# Mutating a nanobody against L-malyl-CoA/beta-methylmalyl-CoA lyase

The target was L-malyl-CoA/beta-methylmalyl-CoA lyase (citE1) from Haloarcula marismortui.

Target sequence: MTRLCRTFQTAPAAIPNDNSAKFLVSGLTSKGFQAPDWLVPDIEDGTAPSMKDEAVDNIIEHIPDHADDFAGDILPRVEWAYDDANARERGIEQVTRLAEAVGEELDGFVFPKVGRLDDVRDAAGVIADAERDAGLPEGTLEMAIILETAPGRSDLREICQYATDSRLSGLVFGPVDYTAELGGRTLDGERPRWDGLLEALSNETSAADIVAIGGPFDQLFHERAGVTYYNAEGYADQVAYEATIGIDGSWSLHPKQTEQANRIHMPTVEEMERDLHKIESFNEAKREGTGAVVVDGQMVDEATYKNFANTVKTVRAIDETHPAQTEAYYDDDLLARARDVELIFG

Starting nanobody, numbered sequentially along the chain: QVQLQESGGGLVQPGGSLRLSCAASGFTFSSYEMSWVRQAPGEGREWVSSISSSGGSTYYADSVKGRFTIARDNVKNTLYLLMDSLKSDDTAVYYCARGFTIYYKGTLYYGMDVWGQGTQVTVSS

Modelled complex:
Amino acid sequence: MTRLCRTFQTAPAAIPNDNSAKFLVSGLTSKGFQAPDWLVPDIEDGTAPSMKDEAVDNIIEHIPDHADDFAGDILPRVEWAYDDANARERGIEQVTRLAEAVGEELDGFVFPKVGRLDDVRDAAGVIADAERDAGLPEGTLEMAIILETAPGRSDLREICQYATDSRLSGLVFGPVDYTAELGGRTLDGERPRWDGLLEALSNETSAADIVAIGGPFDQLFHERAGVTYYNAEGYADQVAYEATIGIDGSWSLHPKQTEQANRIHMPTVEEMERDLHKIESFNEAKREGTGAVVVDGQMVDEATYKNFANTVKTVRAIDETHPAQTEAYYDDDLLARARDVELIFG
Amino acid sequence: QVQLQESGGGLVQPGGSLRLSCAASGFTFSSYEMSWVRQAPGEGREWVSSISSSGGSTYYADSVKGRFTIARDNVKNTLYLLMDSLKSDDTAVYYCARGFTIYYKGTLYYGMDVWGQGTQVTVSS
């Protein structure tokens, strides 16, 4: 089954404000295209060190009030670091507390700053222990990790291979921490692009049939003549690039970014029409013993059919979780065809 | 569809008064900070005033303090700018803008993402 994650939206679980849960609740209550596929209540970098306990308290307090109405998945980001025993100890406590209090409402956890495969196995063990202690069935809680360390990058293939029979369902790129660990820097306004890493991430996660998620976009605003403009175009360009190289989802820092990324990761109307036509034409031919048919001058066989089927599977996954989005994005006839077409090969 | 529509501009004499309105639709107006920004002929945009989502906090550029008042009606989804003691330097197109904030790595960032079409204010003798 295709794992849906067009958007990985982090929301600080506590901020220094009279309403410390403001962004957490905003994420839980976003509607339409602002509703993320994965909401990530952020205890880690999104929450000040003095507020980590309040962040956990806010998650426990607010998740039960909203989880039934939230269509996507909820995966808090806990503290962790491969080279910091204190961060790991706090992360263990956070996973344990959250699984106990709200584990039935959560879908998993996100671990930042993971190291080599052994560190990833240790993180998975923390979840397994917390499930057992909370009385949850084994495998209830998924794991995603942030690939943002040199050792993690070195073990990328091994980590993805481990995912094929484990709770690890996604890898997320963290460019800021990765650049810092490698000693990278900005020269004359030029930021590292890490295109090669993103391509490797897409490749290795595809081989393991798990999701790849791009890193955050931190050039949030343009300033011109004392007025600050949201940098919608810059984010859209990054999300579009990620989509073109096969990255499954994008990191979002706000429902506005989530709306952009959700829309960009939708199969276009043109892609849907094209791929549905080829599938429907092949199915109608109902060929036996030949294995191929020509549609609009292109040979369609089992291998190429599967590419067209992926478009329909993606739309169906979005439609199952967020029918309001698909109904707003596609006309009624096109959506009905996507819902109804038989996928002979898949 | 998110929309902002300004009105109330016009021609006024120096020392006069004018009230601008901005009708908001397609979003939960009461959840957003709002701003007025103006653009004089041949110049860049200049921030004028902002108001918090509840209306409890207001902010003004030095050039308009004491003369302009920003207000909002969260029941009617309308933003206002009450302009008194108008000067020729206040001649500009006035834009209503929706603000939003992003909290990222300990910093609260503020910006504007939706703009109205503007309304012309001309102060001329």
């Amino acid at each position: 089954m295709t794992r849906l994650c067009r958007t990985f939206q982090t929301a600080p679980a506590a901020i220094p404000n009279d309403n410390s849960a403001k962004f957490l609740v905003s994420g839980l209550t976003s509607k339409g295209f602002q509703a993320p596929d994965w909401l990530v209540p952020d205890i880690e970098d999104g929450t000040a060190p003095s507020m980590k306990d309040e962040a956990v308290d806010n998650i426990i307090e607010h998740i039960p009030d909203h989880a039934d109405d939230f269509a996507g998945d909820i995966l808090p980001r806990v503290e962790w670091a491969y080279d910091d025993a204190n961060a790991r100890e706090r992360g263990i406590e956070q996973v344990t507390r959250l699984a106990e209090a709200v584990g039935e409402e959560l879908d998993g956890f996100v671990f930042p700053k993971v190291g080599r495969l052994d560190d990833v196995r240790d993180a998975a063990g923390v979840i397994a222990d917390a499930e057992r202690d909370a009385g949850l069935p084994e495998g209830t809680l998924e794991m995603a990790i942030i690939l943002e360390t040199a050792p993690g990058r070195s073990d990328l293939r091994e980590i993805c291979q481990y995912a094929t029979d484990s709770r690890l369902s996604g890898l997320v790129f963290g460019p800021v921490d990765y650049t810092a660990e490698l000693g990278g820097r900005t020269l004359d306004g030029e930021r590292p692009r890490w295109d090669g890493l993103l391509e490797a991430l897409s490749n290795e996660t595809s081989a393991a049939d798990i999701v790849a998620i791009g890193g955050p976009f931190d050039q949030l605003f343009h300033e011109r003549a004392g007025v600050t403009y949201y940098n919608a175009e810059g984010y859209a360009d990054q999300v579009a690039y990620e989509a073109t190289i096969g990255i499954d989802g994008s990191w979002s820092l706000h429902p506005k970014q989530t709306e952009q990324a959700n829309r960009i990761h939708m199969p276009t109307v043109e892609e849907m029409e094209r791929d549905l036509h080829k599938i429907e034409s092949f199915n109608e031919a109902k060929r036996e013993g030949t294995g191929a048919v020509v549609v609009d001058g292109q040979m369609v066989d089992e291998a190429t059919y599967k590419n067209f089927a992926n478009t329909v599977k993606t739309v169906r996954a979005i439609d199952e979780t967020h029918p309001a989005q698909t109904e707003a994005y596609y006309d009624d006839d096109l959506l009905a065809r996507a819902r109804d077409v038989e996928l002979i090969f898949g | 569809q998110v929309q902002l529509q300004e009105s109330g501009g016009g021609l006024v004499q120096p020392g006069g008064s004018l009230r601008l309105s901005c009708a908001a639709s397609g979003f939960t107006f009461s959840s957003y900070e709002m701003s007025w920004v103006r653009q004089a002929p041949g110049e860049g945009r200049e921030w004028v005033s902002s108001i918090s989502s509840s209306g409890g906090s207001t902010y003004y550029a030095d050039s308009v303090k004491g003369r302009f008042t920003i207000a909002r009606d969260n029941v009617k989804n309308t933003l206002y700018l009450l302009m008194d003691s108008l000067k020729s330097d206040d001649t500009a197109v006035y834009y209503c803008a929706r603000g939003f904030t992003i909290y990222y790595k300990g910093t609260l960032y503020y910006g504007m993402d939706v703009w109205g079409q503007g309304t012309q204010v001309t102060v001329s003798s």

Nothing here was measured; all structures and outcomes were computed predictions.

1. Binder Ser31, in CDR1 with no steady target contact, was mutated to Arg. The predicted interface was about as good as that of the starting template, which was retained. Arg31 only grazed target Thr29 and Lys31, probably too lightly to matter.

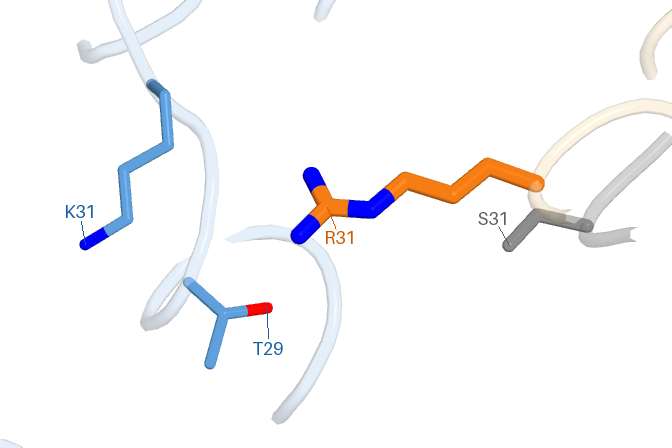
Ser31 to Arg, with the old side chain gray, the new one orange, and target Thr29 and Lys31 blue. Dashes in these pictures mark polar contacts in a single prediction; the text counts only contacts that most of the models share.

2. In CDR3, Thr101 to Leu was paired with Tyr110 to Met. Thr101 had a backbone hydrogen bond to target His254, while Tyr110 brushed target Phe221 and Thr228. The variant was dropped, with worse predicted binding. Leu101 reached target Phe23, but binder Ile102 and Asp113 lost their packing against target Phe221 and Tyr230, apparently a poor trade.

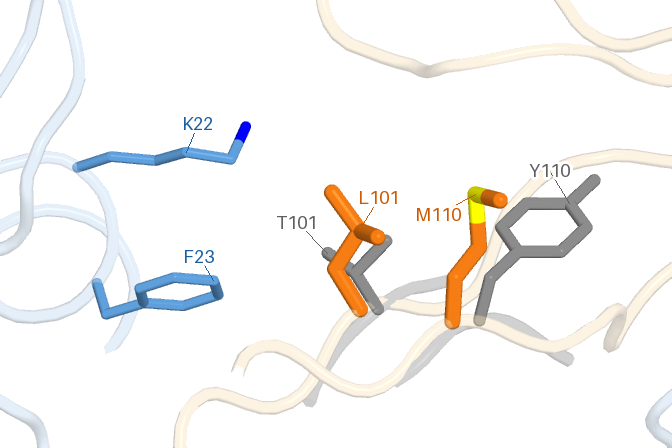
Thr101 to Leu and Tyr110 to Met, with target Lys22 and Phe23.

3. Tyr32 to Trp, Ser50 to Tyr and Ile102 to Val came together. Tyr32 had grazed target Gln34, Ser50 in CDR2 had no steady partner, and Ile102 lay against target Leu220, Phe221 and His254. Predicted binding improved greatly, and this became the template. The smaller Val102 kept Leu220 and His254, Trp32 brushed target Gln34 and Lys256, and Tyr50 stayed unengaged. Elsewhere, binder Glu33 gained a salt bridge to target Lys22, and binder Lys105 met target Val176. The loops may have settled better, though no single mutation could be credited.

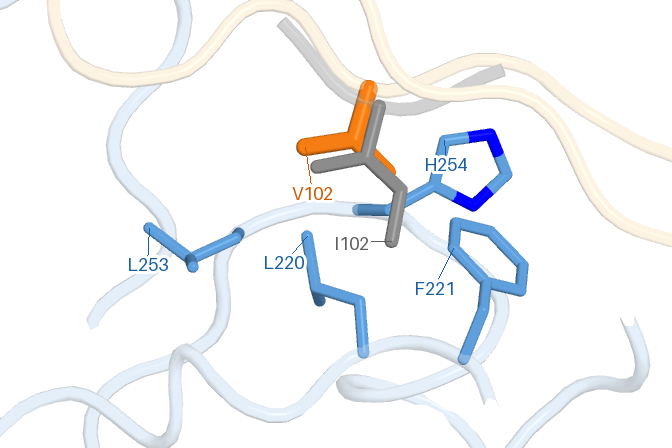
Ile102 to Val, with target Leu220, Phe221, Leu253 and His254.

4. This variant combined Phe100 to Tyr, Thr101 to Tyr, Tyr104 to Pro and Met112 to Phe. On the target, Phe100 had contacted Phe221, Tyr230, His254 and Lys256; Thr101 had grazed Lys22, Phe23 and His254; Tyr104 had rested on Asp218 and Leu253; and Met112 had paired backbones with Thr228 and Tyr230. With these mutations, the modelled binder fell far short of the template. No reliable pose emerged to explain why, though added bulk and a rigid proline could have distorted CDR3.

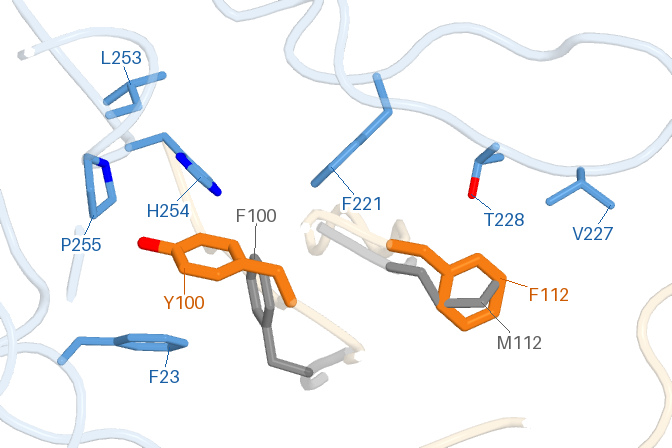
Phe100 to Tyr and Met112 to Phe, with the old binder overlaid on the new pose near target Phe221, Thr228 and His254.

5. Next came Thr101 to Arg, Tyr104 to His, Tyr110 to Thr, Gly111 to Val and Met112 to His. Besides the template contacts just described, Tyr110 had a backbone hydrogen bond to target Thr228, and Gly111 skimmed target Phe221 and Thr228. The set made predicted binding worse. Val111 packed against target Phe221 and Tyr230, and both histidines added hydrogen bonds. However, binder Phe100 lost target Phe221, Val102 lost target Leu220, and Glu33 lost its salt bridge, perhaps outweighing those gains.

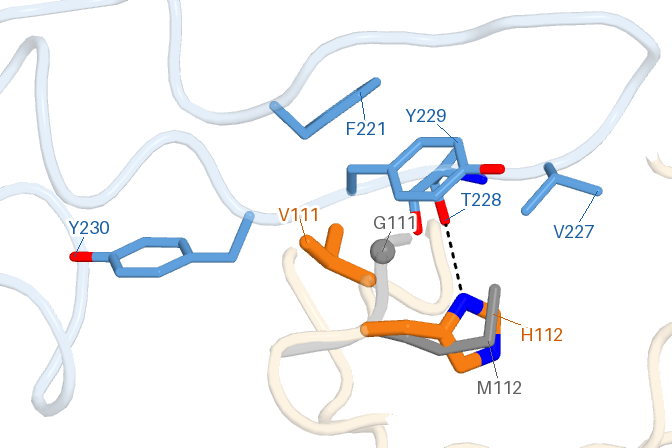
Met112 to His and Gly111 to Val, with target Phe221, Thr228 and Tyr230.

6. The mutations were Ser31 to Gln, Trp32 to Tyr, Ser53 to Glu, Leu108 to Tyr and Tyr109 to Arg. The serines had been unengaged and Trp32 nearly so; Leu108 had touched target Phe23, and Tyr109 target Leu220 and Phe221. Together they slightly strengthened the computed interaction and were carried forward. Tyr32 hydrogen-bonded to target Gln34, and Tyr108 lay against target Ile15 and Pro16, bonding to the latter's backbone. Arg109 kept Phe221, and Gln31 stayed free. Glu53 merely replaced binder Glu33 as the partner of target Lys22, which may have limited the gain.

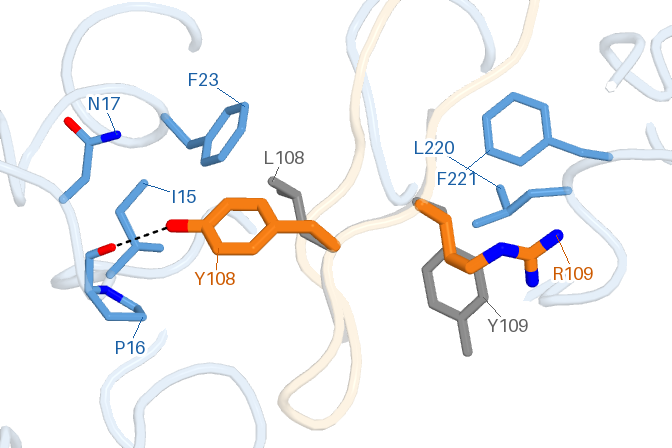
Leu108 to Tyr and Tyr109 to Arg, with target Ile15, Pro16, Phe23 and Phe221.

7. Gly111 to Tyr, Met112 to Gln and Asp113 to Gln altered the end of CDR3. The first two residues had lain along target Thr228, while Asp113 touched target Tyr230 and formed a salt bridge with target Lys256. The predicted interface was far poorer than the template's. The binder could not be placed confidently; crowding at position 111 and the lost negative charge were possible causes.

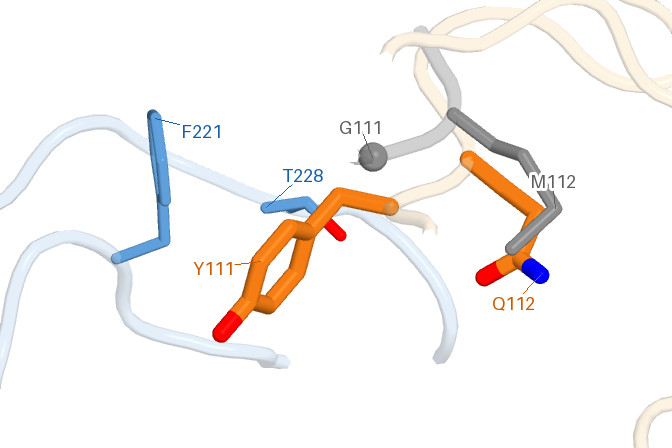
Met112 to Gln and Gly111 to Tyr, with the old binder overlaid on the new pose near target Phe221 and Thr228.

8. Ser52 to Tyr accompanied Lys105 to Arg. Ser52 had no stable contact, whereas Lys105 formed a salt bridge with target Asp45. This variant was predicted to bind worse and was discarded. Arg105 bridged target Asp45 and Asp177 and touched target Val176, while Tyr52 grazed target Asn17. Binder Asp113 lost its packing against target Tyr230, possibly outweighing the extra charge pair.

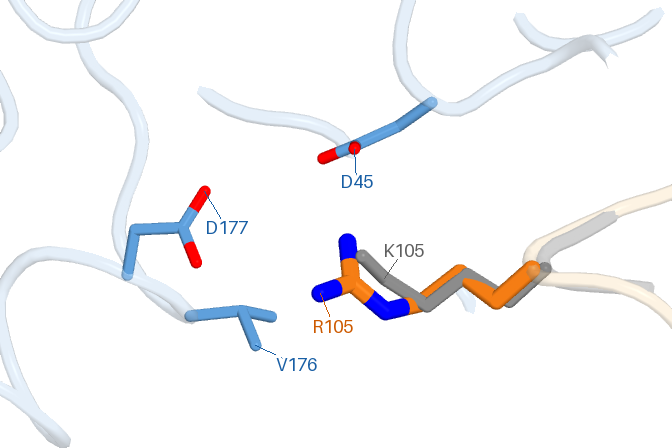
Lys105 to Arg, with target Asp45, Val176 and Asp177.

9. Lys105 to Arg, at the partner of target Asp45, recurred with Thr28 to Lys and Gln31 to Arg, both at unengaged CDR1 positions. Predicted binding was essentially unchanged, so the template stayed. Arg105 again bridged both aspartates, Lys28 remained free, and Arg31 brushed target Ser26, Thr29 and Ser30. This hinted that Tyr52 had caused the previous setback, although the CDR1 mutations might have compensated here.

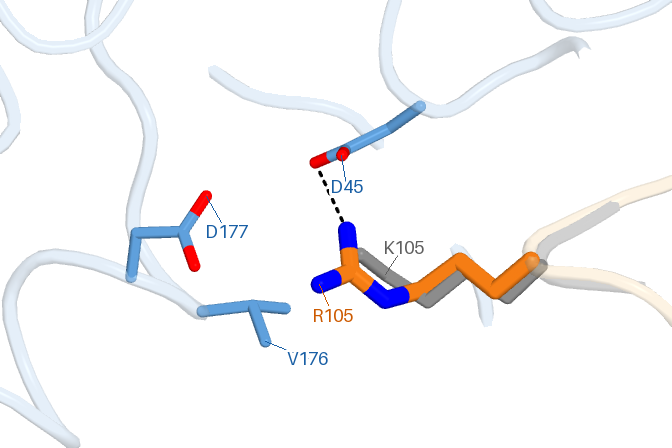
Lys105 to Arg beside target Asp45, Val176 and Asp177.

10. This variant carried Gln31 to Arg, Tyr32 to Trp, Phe100 to Trp and Arg109 to Lys. Gln31 had been free, Tyr32 had bonded to target Gln34, and Phe100 and Arg109 shared target Phe221. With these in place, the binder was predicted to outbind the template and replaced it. Arg31 now hydrogen-bonded to target Ser26, Thr29 and Ser30, and Trp32 lay against target His254 and Lys256. Positions 100 and 109 kept their partners, suggesting that the gain came from CDR1, where arginine's several hydrogen-bond donors suited a hydroxyl-rich patch.

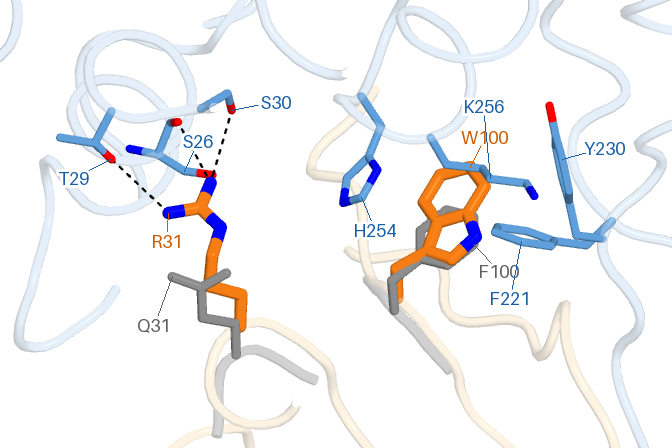
Phe100 to Trp and Gln31 to Arg, with target Ser26, Thr29, Ser30, Phe221 and Tyr230.

11. Arg31 to Thr, Tyr104 to Leu and Met112 to His changed the residues facing that patch, target Asp218 and Leu253, and the target strand at Thr228, respectively. They made the binder worse in the prediction. His112 preserved the backbone pairing, but Leu104 kept only Leu253. Thr31, probably too short to reach, lost all of arginine's hydrogen bonds.

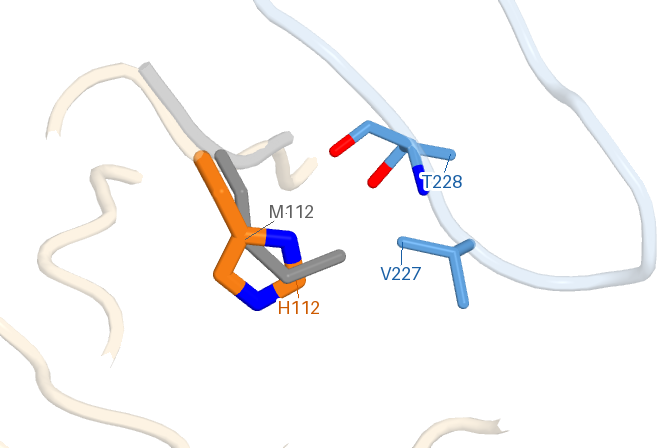
Met112 to His, with target Val227 and Thr228.

12. Trp100 to Lys was paired with Lys109 to Gly. Both old residues had touched target Phe221, and Trp100 also met target Tyr230, His254 and Lys256. The pair greatly weakened the computed interaction, leaving no trustworthy pose. Plausibly, lysine sacrificed aromatic packing and brought positive charge near Lys256, while glycine loosened the loop.

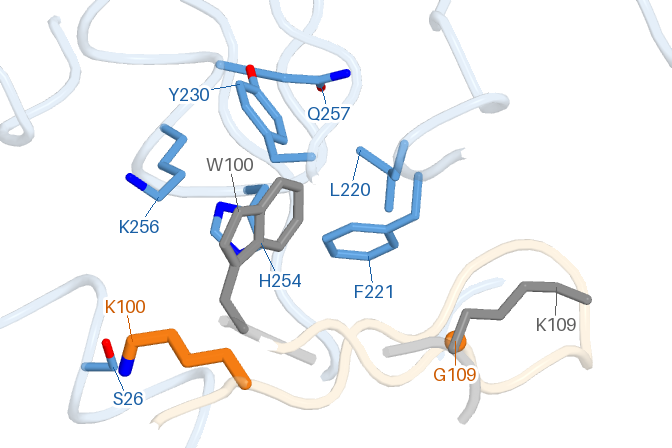
Trp100 to Lys and Lys109 to Gly, with the old binder overlaid on the new pose near target Phe221, Tyr230 and Lys256.

13. Trp100 to Phe, at that same site, came with Tyr108 to Trp, beside target Ile15 and Pro16. The predicted interface roughly equalled that of the template, which stayed. Phe100 kept all of tryptophan's partners, suggesting that either ring sufficed. Trp108 exchanged the hydrogen bond to Pro16 for packing against target Phe23.

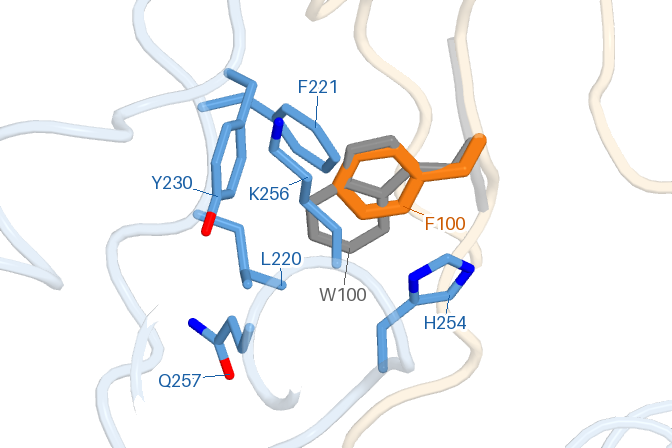
Trp100 to Phe, with target Phe221, Tyr230, His254 and Lys256.

14. Trp100 to Phe recurred with Lys105 to Arg and Thr107 to His. Trp100 occupied the aromatic site, Lys105 by now only grazed target Val176, and Thr107 was unengaged. The variant was kept as the template, with slightly better predicted binding. Phe100 held the same partners, His107 stayed free, and binder Val102 switched from target Leu253 to Leu220. Arg105 rested against Val176 without a salt bridge, so any benefit from it may have come through packing.

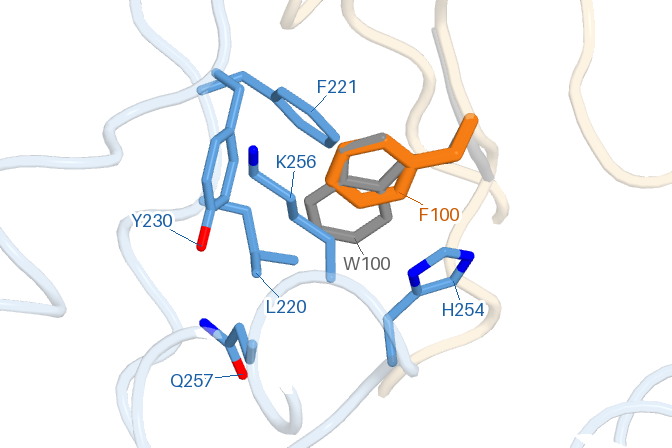
Trp100 to Phe beside target Leu220, Phe221, Tyr230 and His254.

15. The next mutations were Tyr103 to Val, Tyr108 to Val and Tyr110 to Phe. On the target, Tyr103 had covered Pro12, Ile15, Pro16 and Phe23, Tyr108 had shared Ile15 and Pro16, and Tyr110 had bonded to Thr228. Predicted binding hardly changed, and the template stayed. Val103 kept Pro12 and Phe23, Val108 lost contact, and Phe110 retained the backbone bond. New packing elsewhere, including binder Tyr104 against target Pro216, may have compensated.

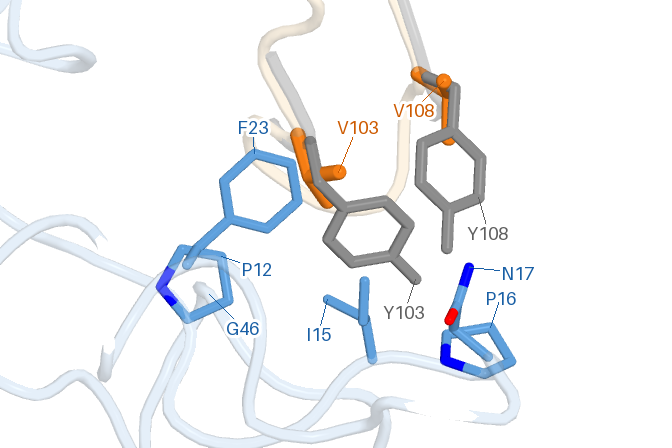
Tyr103 to Val and Tyr108 to Val, with target Pro12, Ile15, Pro16 and Phe23.

16. Val102 to Tyr, Tyr104 to Val and Asp113 to Trp followed. The old residues had contacted target Leu220 and His254, Asp218 and Leu253, and Tyr230 and Lys256, respectively. The modelled binder underperformed the template by a wide margin. Its pose shifted: Tyr102 met target Leu220 and Phe221, and Val104 met target Asp218 and Leu220, but Trp113 found no steady partner. Binder Arg31 lost its bonds to target Ser26 and Thr29, suggesting that CDR3 changes could dislodge CDR1.

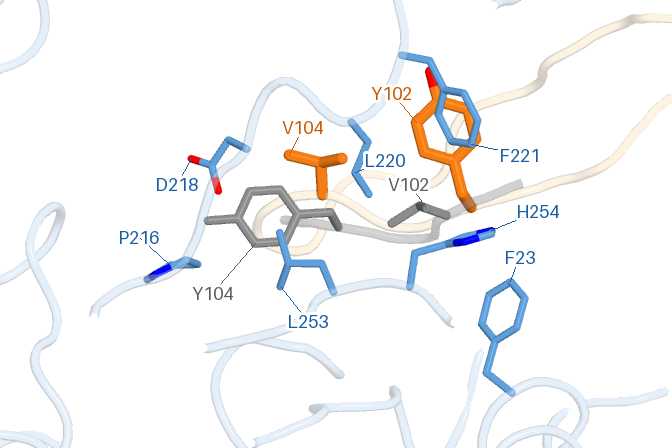
Val102 to Tyr and Tyr104 to Val, with target Asp218, Leu220, Phe221 and Leu253.

17. Ser30 to Asp and His107 to Thr changed binder residues without steady target contacts. They made no appreciable difference to predicted binding and were not adopted. Neither new residue engaged the target, which probably explained the result.

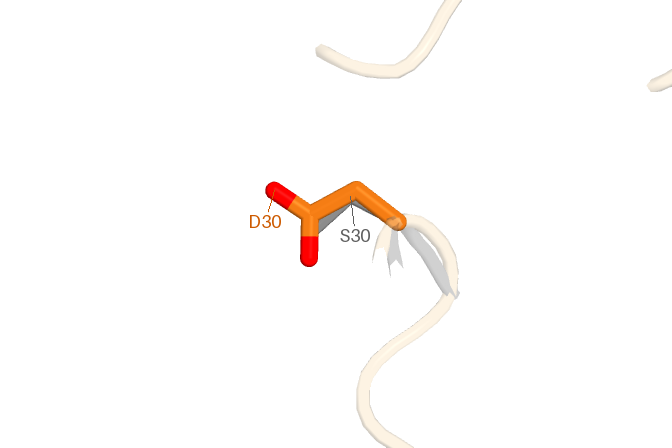
Binder Ser30 to Asp, with no target residue near enough to draw.

The best design overall was variant 14, which built on variants 3, 6 and 10 and was predicted to bind far better than the start, with a confidently modelled interface.

Final sequence: QVQLQESGGGLVQPGGSLRLSCAASGFTFSRWEMSWVRQAPGEGREWVSYISESGGSTYYADSVKGRFTIARDNVKNTLYLLMDSLKSDDTAVYYCARGFTVYYRGHYKYGMDVWGQGTQVTVSS

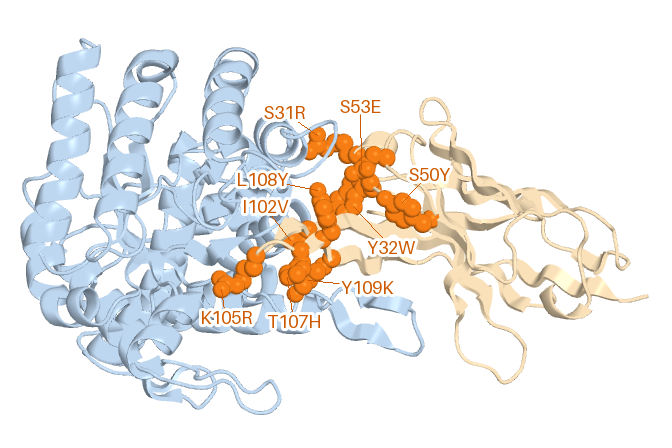
The final complex, with the target pale blue, the binder pale orange and side chains differing from the start as orange spheres.

The predictions favored an interface carried by CDR3: Phe or Trp at binder position 100 against target Phe221, Tyr230, His254 and Lys256; compact Val102 by target Leu220 and His254; Tyr104 on target Asp218 and Leu253; Met112 pairing backbones with the target strand; and acidic Asp113 opposite target Lys256. Support came from long, hydrogen-bonding Arg31 at target Ser26, Thr29 and Ser30, aromatic Trp32 beside target His254, and Glu53 opposite target Lys22. Binder positions 103 and 108 tolerated smaller side chains.

The predictions disfavored variants with lysine at binder position 100, tyrosine at 102, larger residues at 101 or 111, or replacements for Tyr104, Met112 or Asp113, although each was tested only alongside other mutations. New contacts tended not to help when packing around target Phe221 and Tyr230 was disturbed at binder positions 100 or 113.